The surface this binder covers is a mostly helical face of conserved oligomeric Golgi complex subunit 2 from Mytilus galloprovincialis, where aliphatic and aromatic side chains lie among serines, glutamines and aspartates. The binder is an 85-residue miniprotein that lays its first helix along this face, with a small contribution from its third. All structures and binding outcomes here are computed by a model, and none is measured.

Target sequence: MFDIFSSLAEQYYSSTSDVLTSVKKMEESLKRLKKGRGTDKSSGSQGFTDDDKIRQQVMIDIENYGQQITNYGVDPAVLEHYQKLLQLSSEAKSAMTTSN

Starting binder: SPPEEIREIYRKLDEIRIENLLFPAVFKYMEKGMSPDEIYEKGKKAIEDYAKKNPDKISPEILELALEVLKKAIEKVKEYKAKKS

Structure prediction before any mutation:
Amino acid sequence: MFDIFSSLAEQYYSSTSDVLTSVKKMEESLKRLKKGRGTDKSSGSQGFTDDDKIRQQVMIDIENYGQQITNYGVDPAVLEHYQKLLQLSSEAKSAMTTSN
Amino acid sequence: SPPEEIREIYRKLDEIRIENLLFPAVFKYMEKGMSPDEIYEKGKKAIEDYAKKNPDKISPEILELALEVLKKAIEKVKEYKAKKS
């Protein structure tokens, strides 16, 4: 069971890192378009709301995965890539806090 | 944000959640001696029955994704167990 969760956590970390990078790229692209065109906030406001919803969902999903690991009798603290997932979750939270 | 990129991200998140549910379950059933074909048929029926009972929670797109992930989970666990023999 540990080996399956270890393999799954590594895959999960890679996929989640890609998702958060995509979200950051979308935010930067909107920021550049706004600056280059002089466009005001209205379009960017909807984009930021969606980006924060995605970040919140990522945080929730990582927490739920930790509960599942525990329910299968595995200790999340010994899963290297789950600890990395927690780091990604913290980064996502900070990104939302900075927007507020 | 472009609607297509956002939709792709949510699809990826759905895929991850389904993987997290199905991979450990498939492994557990294989450890109990269930064959890959039996796991697929049992899992497919369970997924389809859930979708019929909960049409507001499971879209046709999510149903198709869940069946795809079930196949992937079975193949990956088969490979894992083959390496242990």

Each candidate carries several binder substitutions and is compared with the reference, the best design so far, initially the starting binder.

The first candidate, S1->A, L13->E and Y80->E, is a far poorer predicted binder. Binder L13, in the first helix, rests against target V19 and Q57; glutamate instead meets V58 and lies near D61, where like charges probably repel. In the third helix, E80 keeps target I4 but loses the tyrosine's hydrogen bond to D3.

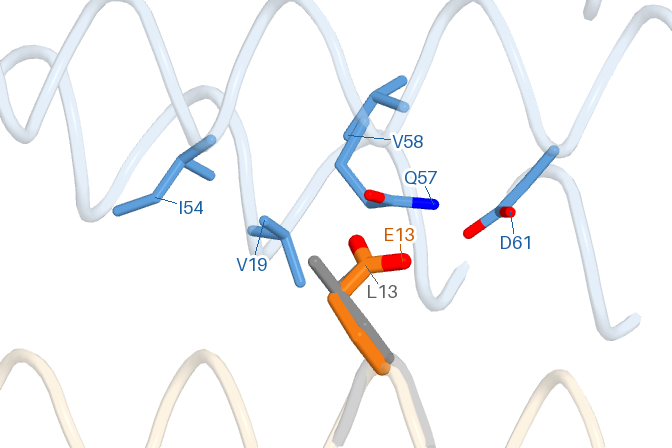
L13->E beside target V19, Q57, V58 and D61, with the old side chain gray, the new one orange and target residues blue. Here and below, any dashes link polar atoms that lie close in one sampled model; some don't hold up in repeat predictions, and the text doesn't count them.

Combining P2->S, L13->F and F23->L is predicted to be deleterious. The ring at 13 trades target Q57 for I54 and V58, L23 adds target I4, and binder N20 loses target Y12. The ring may fit poorly despite its nonpolar contacts, though its effect is not isolated.

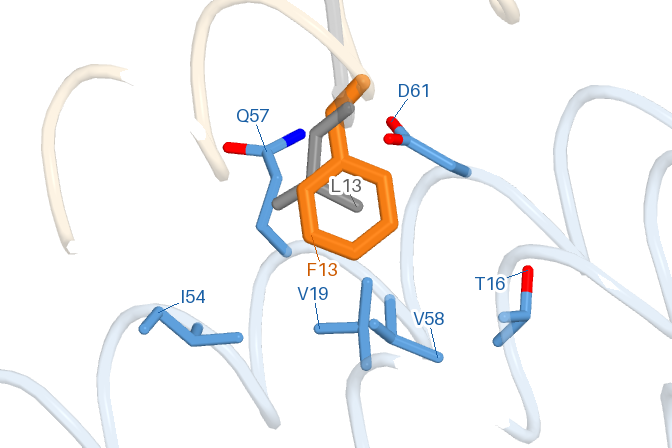
L13->F among target V19, I54, Q57 and V58.

With S1->N, L13->I, P24->T and A25->I, the design is less likely to bind, by the model. Binder P24 nestles among target F5, L8 and Y72, whereas threonine retains only Y72. I13 also gives up target Q57, so looser packing at either site could be responsible.

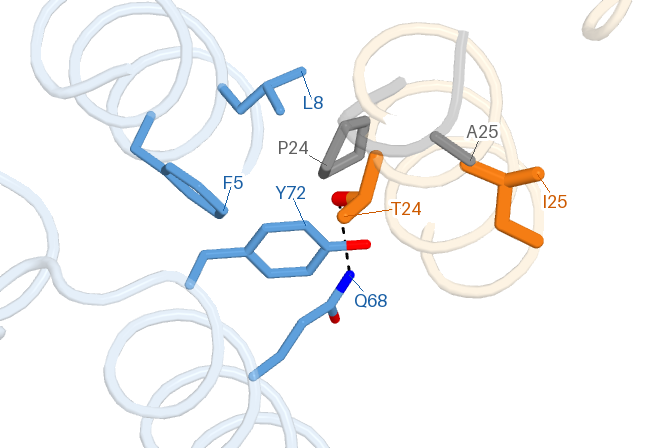
P24->T and A25->I near target F5, L8 and Y72.

The set L21->I, K81->F and K84->N is predicted to be neutral. Either side chain at 21 merely grazes target Q68, and positions 81 and 84 make no lasting contact. Binder K12 and Y80 lose some packing without evident cost, and the reference stands.

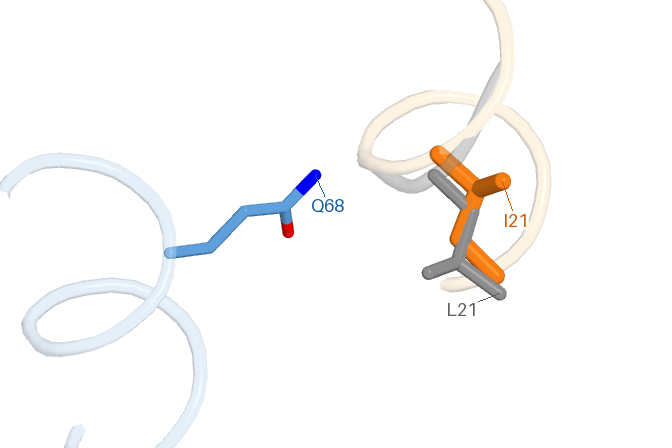
L21->I beside target Q68.

A candidate bearing R17->D, E19->W and P24->L scores far below the reference. The original residues supply a salt bridge to target D61, a hydrogen bond to Q11 and the fit against F5, L8 and Y72. The model cannot place this candidate reliably, so repulsion between binder D17 and target D61 is only a plausible contributor.

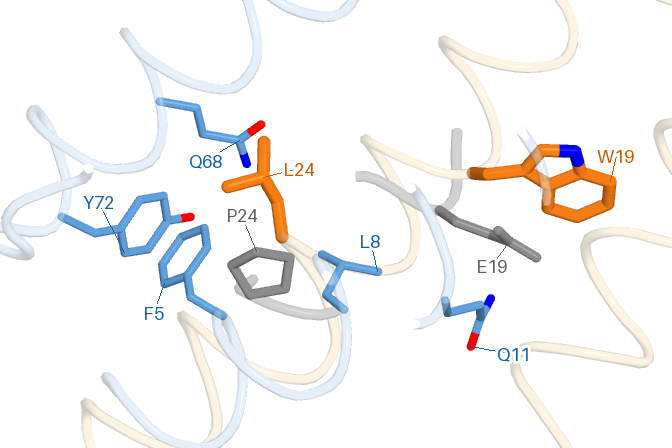
P24->L and E19->W laid onto the earlier design's pose, near target F5, L8, Q11 and Y72.

S1->Y, I6->K, I9->L and L13->K yield what is expected to be a much weaker binder. In the reference, I6, I9 and L13 form a nonpolar ridge over target M26, I54 and V19. The new binding geometry is uncertain, but burying lysines along this ridge would probably be costly.

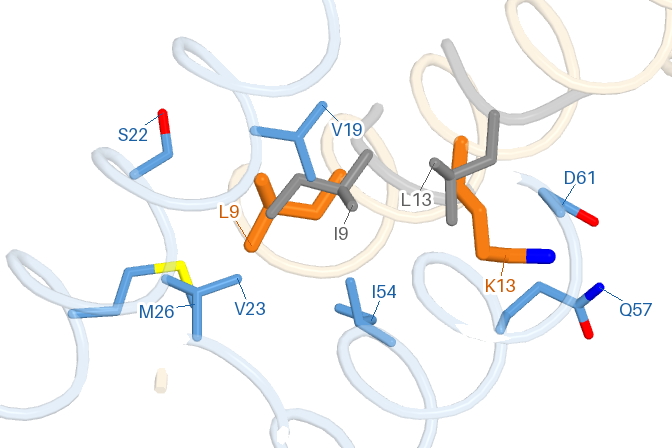
I9->L and L13->K with target V19, M26, I54 and Q57.

After E5->A, I6->V and L21->I, the design scores level with the reference, which stays. A5 largely withdraws from target M26, while V6 keeps M26 and loses D50. Binder I9 gains target S22. This end of the helix appears to tolerate smaller side chains.

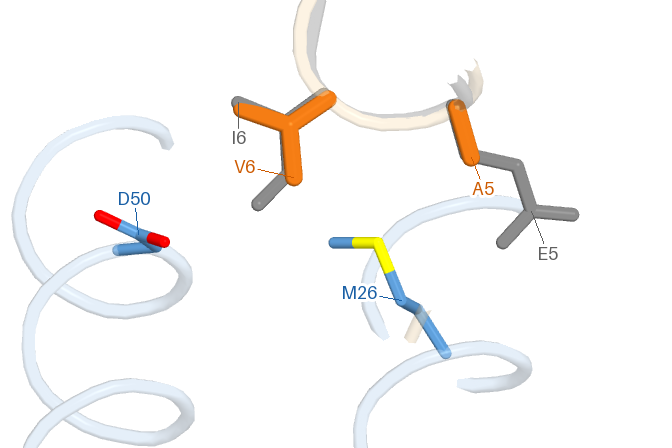
I6->V and E5->A beside target M26 and D50.

I16->S, N20->K and K28->F make a poorer predicted binder. I16 lies across target Y12 and S15, but serine reaches only Y12. K20 preserves the asparagine's contacts and adds a hydrogen bond to target Y12, while F28 finds no stable partner. Lost nonpolar bulk at 16 may outweigh the new bond.

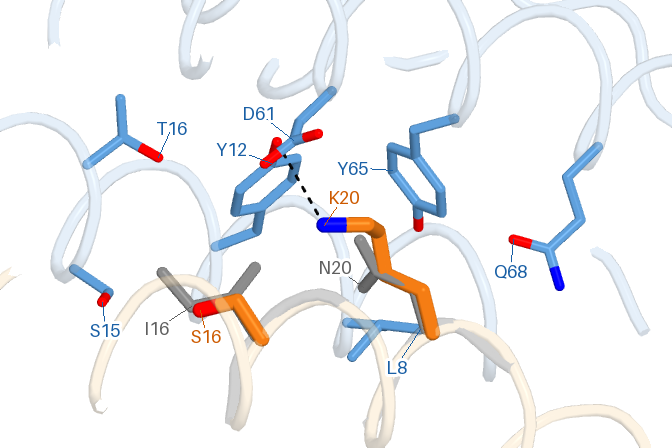
N20->K and I16->S near target Y12, S15, Y65 and Q68.

The model finds a candidate with N20->V, L21->E and K76->V about as likely to bind as the reference. Like asparagine, V20 sits against target Y12 and Y65, and the backbone hydrogen bond with Q68 persists. The amide side chain thus seems dispensable.

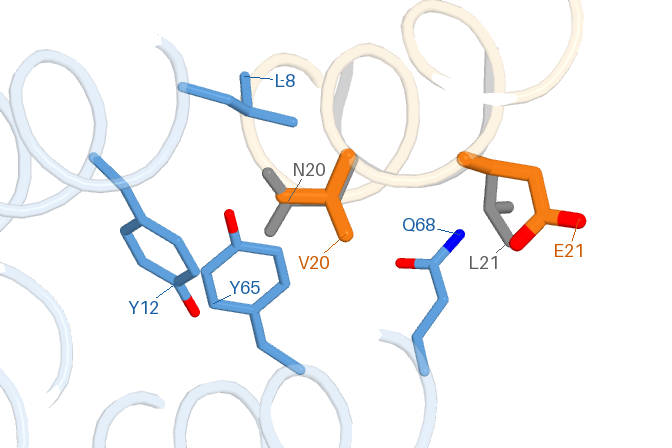
N20->V and L21->E near target Y12, Y65 and Q68.

Introducing K12->I, L21->E and Y80->K leaves predicted binding essentially unchanged. I12 maintains contact with target V19. K80 stays against target I4 and hydrogen-bonds to S7 instead of D3, perhaps an even exchange. The starting binder remains the reference.

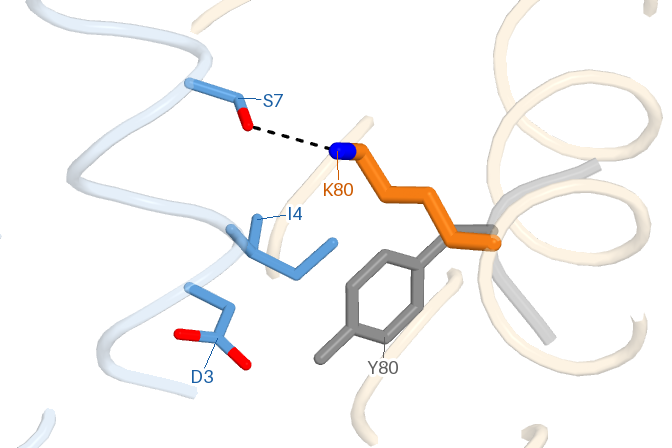
Y80->K beside target D3, I4 and S7.

Together, S1->A, I9->F, K12->S and L21->M score below the reference. F9 adds target S22 and V23 to the isoleucine's M26 and I54, while S12 nearly lets go of target V19. The ring may crowd the interface, or the shortened side chain at 12 may cost more than the ring gains.

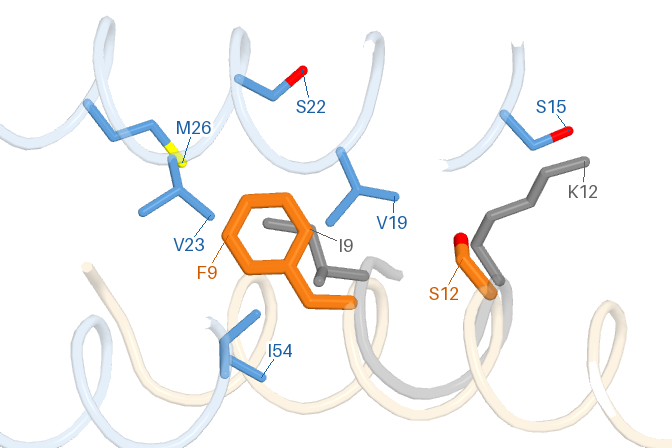
I9->F and K12->S among target V19, S22, V23, M26 and I54.

The candidate with S1->D, L13->I and P24->G is expected to be a weaker binder. I13 exchanges target Q57 for I54. Glycine makes a backbone hydrogen bond to target Y72 but abandons the proline's packing against F5, L8 and Y72, plausibly leaving that patch poorly covered.

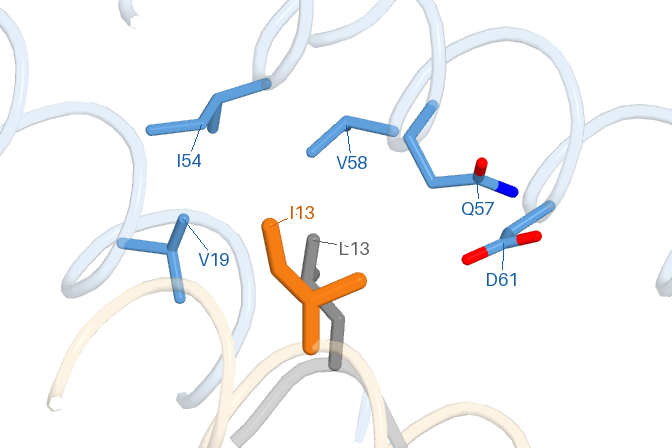
L13->I among target V19, I54 and Q57.

F23->L, K28->H and Y80->F give a better predicted binder, which becomes the reference. Lacking the hydroxyl, F80 forfeits the hydrogen bond to target D3 but lies against D3, I4 and S7. L23 keeps target L8, H28 has no lasting partner, and binder L13 gains target V58. Improved packing may explain the result, though no substitution can be credited alone.

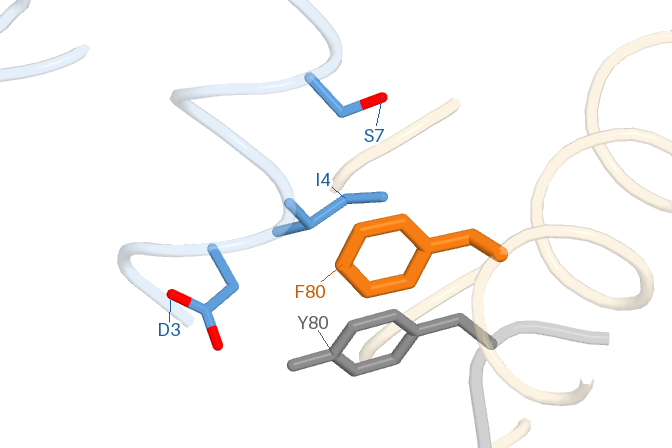
Y80->F beside target D3, I4 and S7.

Adding I6->V, K12->R, L21->I and K57->E is predicted to be beneficial, and all are carried forward. Where lysine leans on target V19, R12 hydrogen-bonds to S15, a natural role for its guanidinium group. V6 retains target M26 and D50, I21 stays marginal, and E57 sits in a loop without steady target contact. The arginine is a likely but unproven contributor.

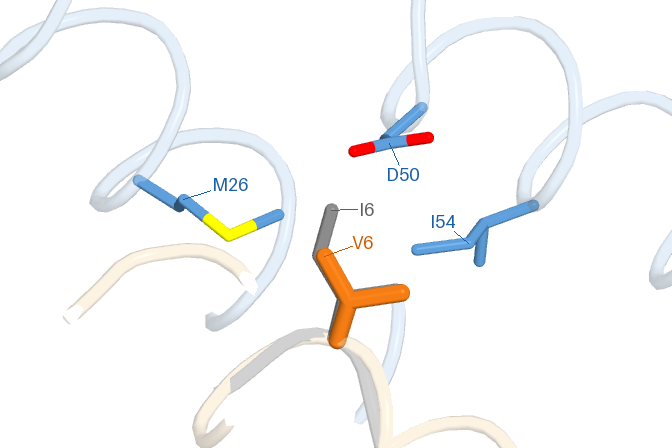
I6->V near target M26, D50 and I54.

N20->H, F27->M and F80->Y make binding less likely, by the model. H20 gains contacts with target L8 and Q11, including a hydrogen bond to the L8 backbone. However, M27 loses target M1, Y80 holds only target I4, and binder R17 loses its packing against target D61. These losses may outweigh what histidine adds.

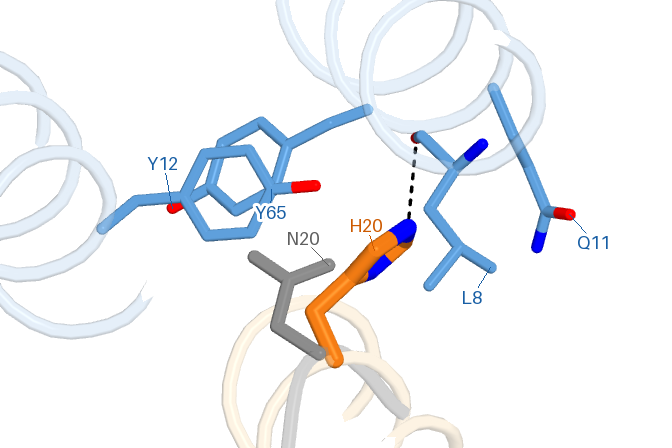
N20->H among target L8, Q11, Y12 and Y65.

With V6->I, F27->Y and K84->N, the candidate scores above the reference and replaces it. The restored I6 still meets target M26 and D50, and Y27 covers target M1 and I4 as phenylalanine does. N84 gives up a salt bridge to target D3 that K84 forms in the preceding reference. The contacts do not explain the gain.

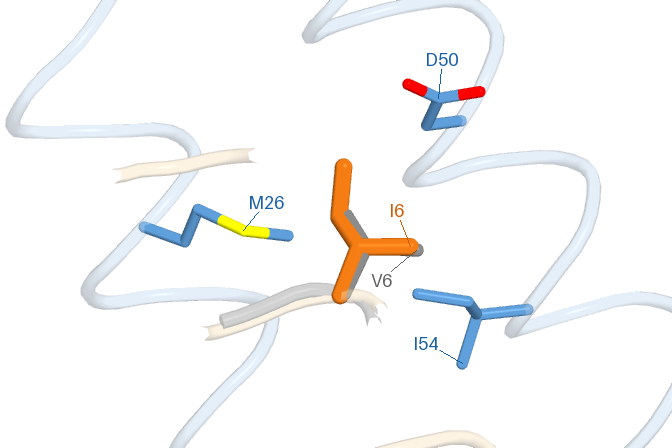
V6->I near target M26, D50 and I54.

The combination Y10->K, R17->K, P24->E and Y27->L is predicted to be strongly deleterious. K10 gains a salt bridge to target D50, but K17 fails to keep the one to target D61. E24 leaves target F5 and L8 for Q68 while retaining Y72, and L27 swaps target M1 for F5. The lost bridge and a charge beside the nonpolar patch are probable costs.

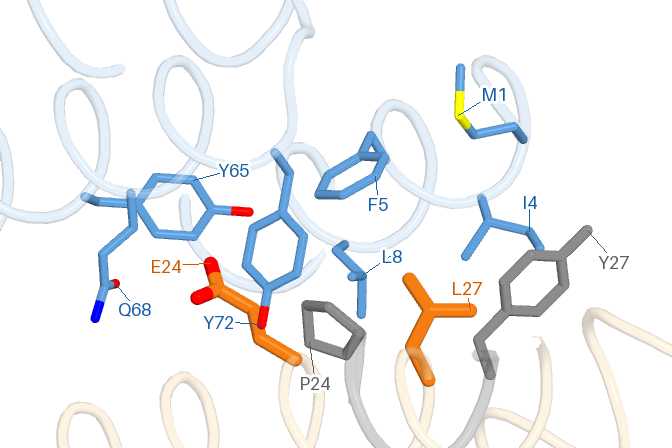
P24->E and Y27->L near target M1, I4, F5, L8, Q68 and Y72.

The best design overall is therefore the reference established by V6->I, F27->Y and K84->N. It differs from the start by K12->R, L21->I, F23->L, F27->Y, K28->H, K57->E, Y80->F and K84->N, and it is a far better predicted binder, with a confidently modelled interface.

Final binder: SPPEEIREIYRRLDEIRIENILLPAVYHYMEKGMSPDEIYEKGKKAIEDYAKKNPDEISPEILELALEVLKKAIEKVKEFKAKNS

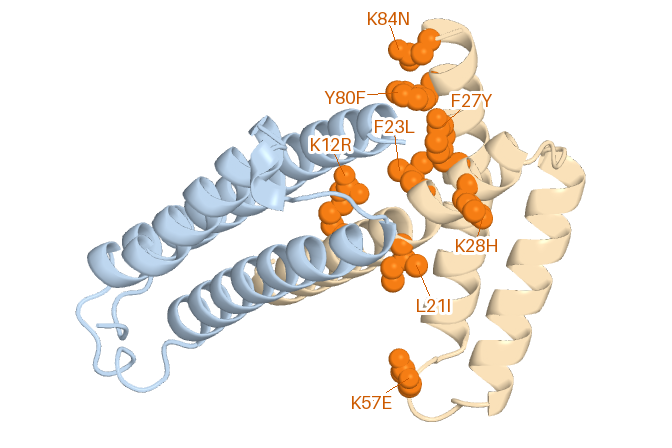
The final complex, with the target pale blue, the binder pale orange and side chains that differ from the start as orange spheres.

For this target, the predictions favor a nonpolar stripe along the binder's first helix, although grouped substitutions make each preference an inference. Isoleucine or valine at 6, I9 and Y10 cover target M26 and I54. Leucine at 13 fits target V19, Q57 and V58, and I16 covers target Y12 and S15. Farther along, L23 and P24 meet the patch around target L8, while aromatic rings at 27 and 80 share target I4. The favored polar partners are binder R17 for target D61, binder E19 for target Q11 and binder R12 for target S15. Binder position 21 is permissive, and position 20 accepts a compact asparagine or valine.

The predictions disfavor charge at binder positions 13 and 24, and every candidate replacing L13, P24 or R17 fares worse. They also caution against a bulky ring at 9, a small polar residue at 16 and an acid at 80 near target D3.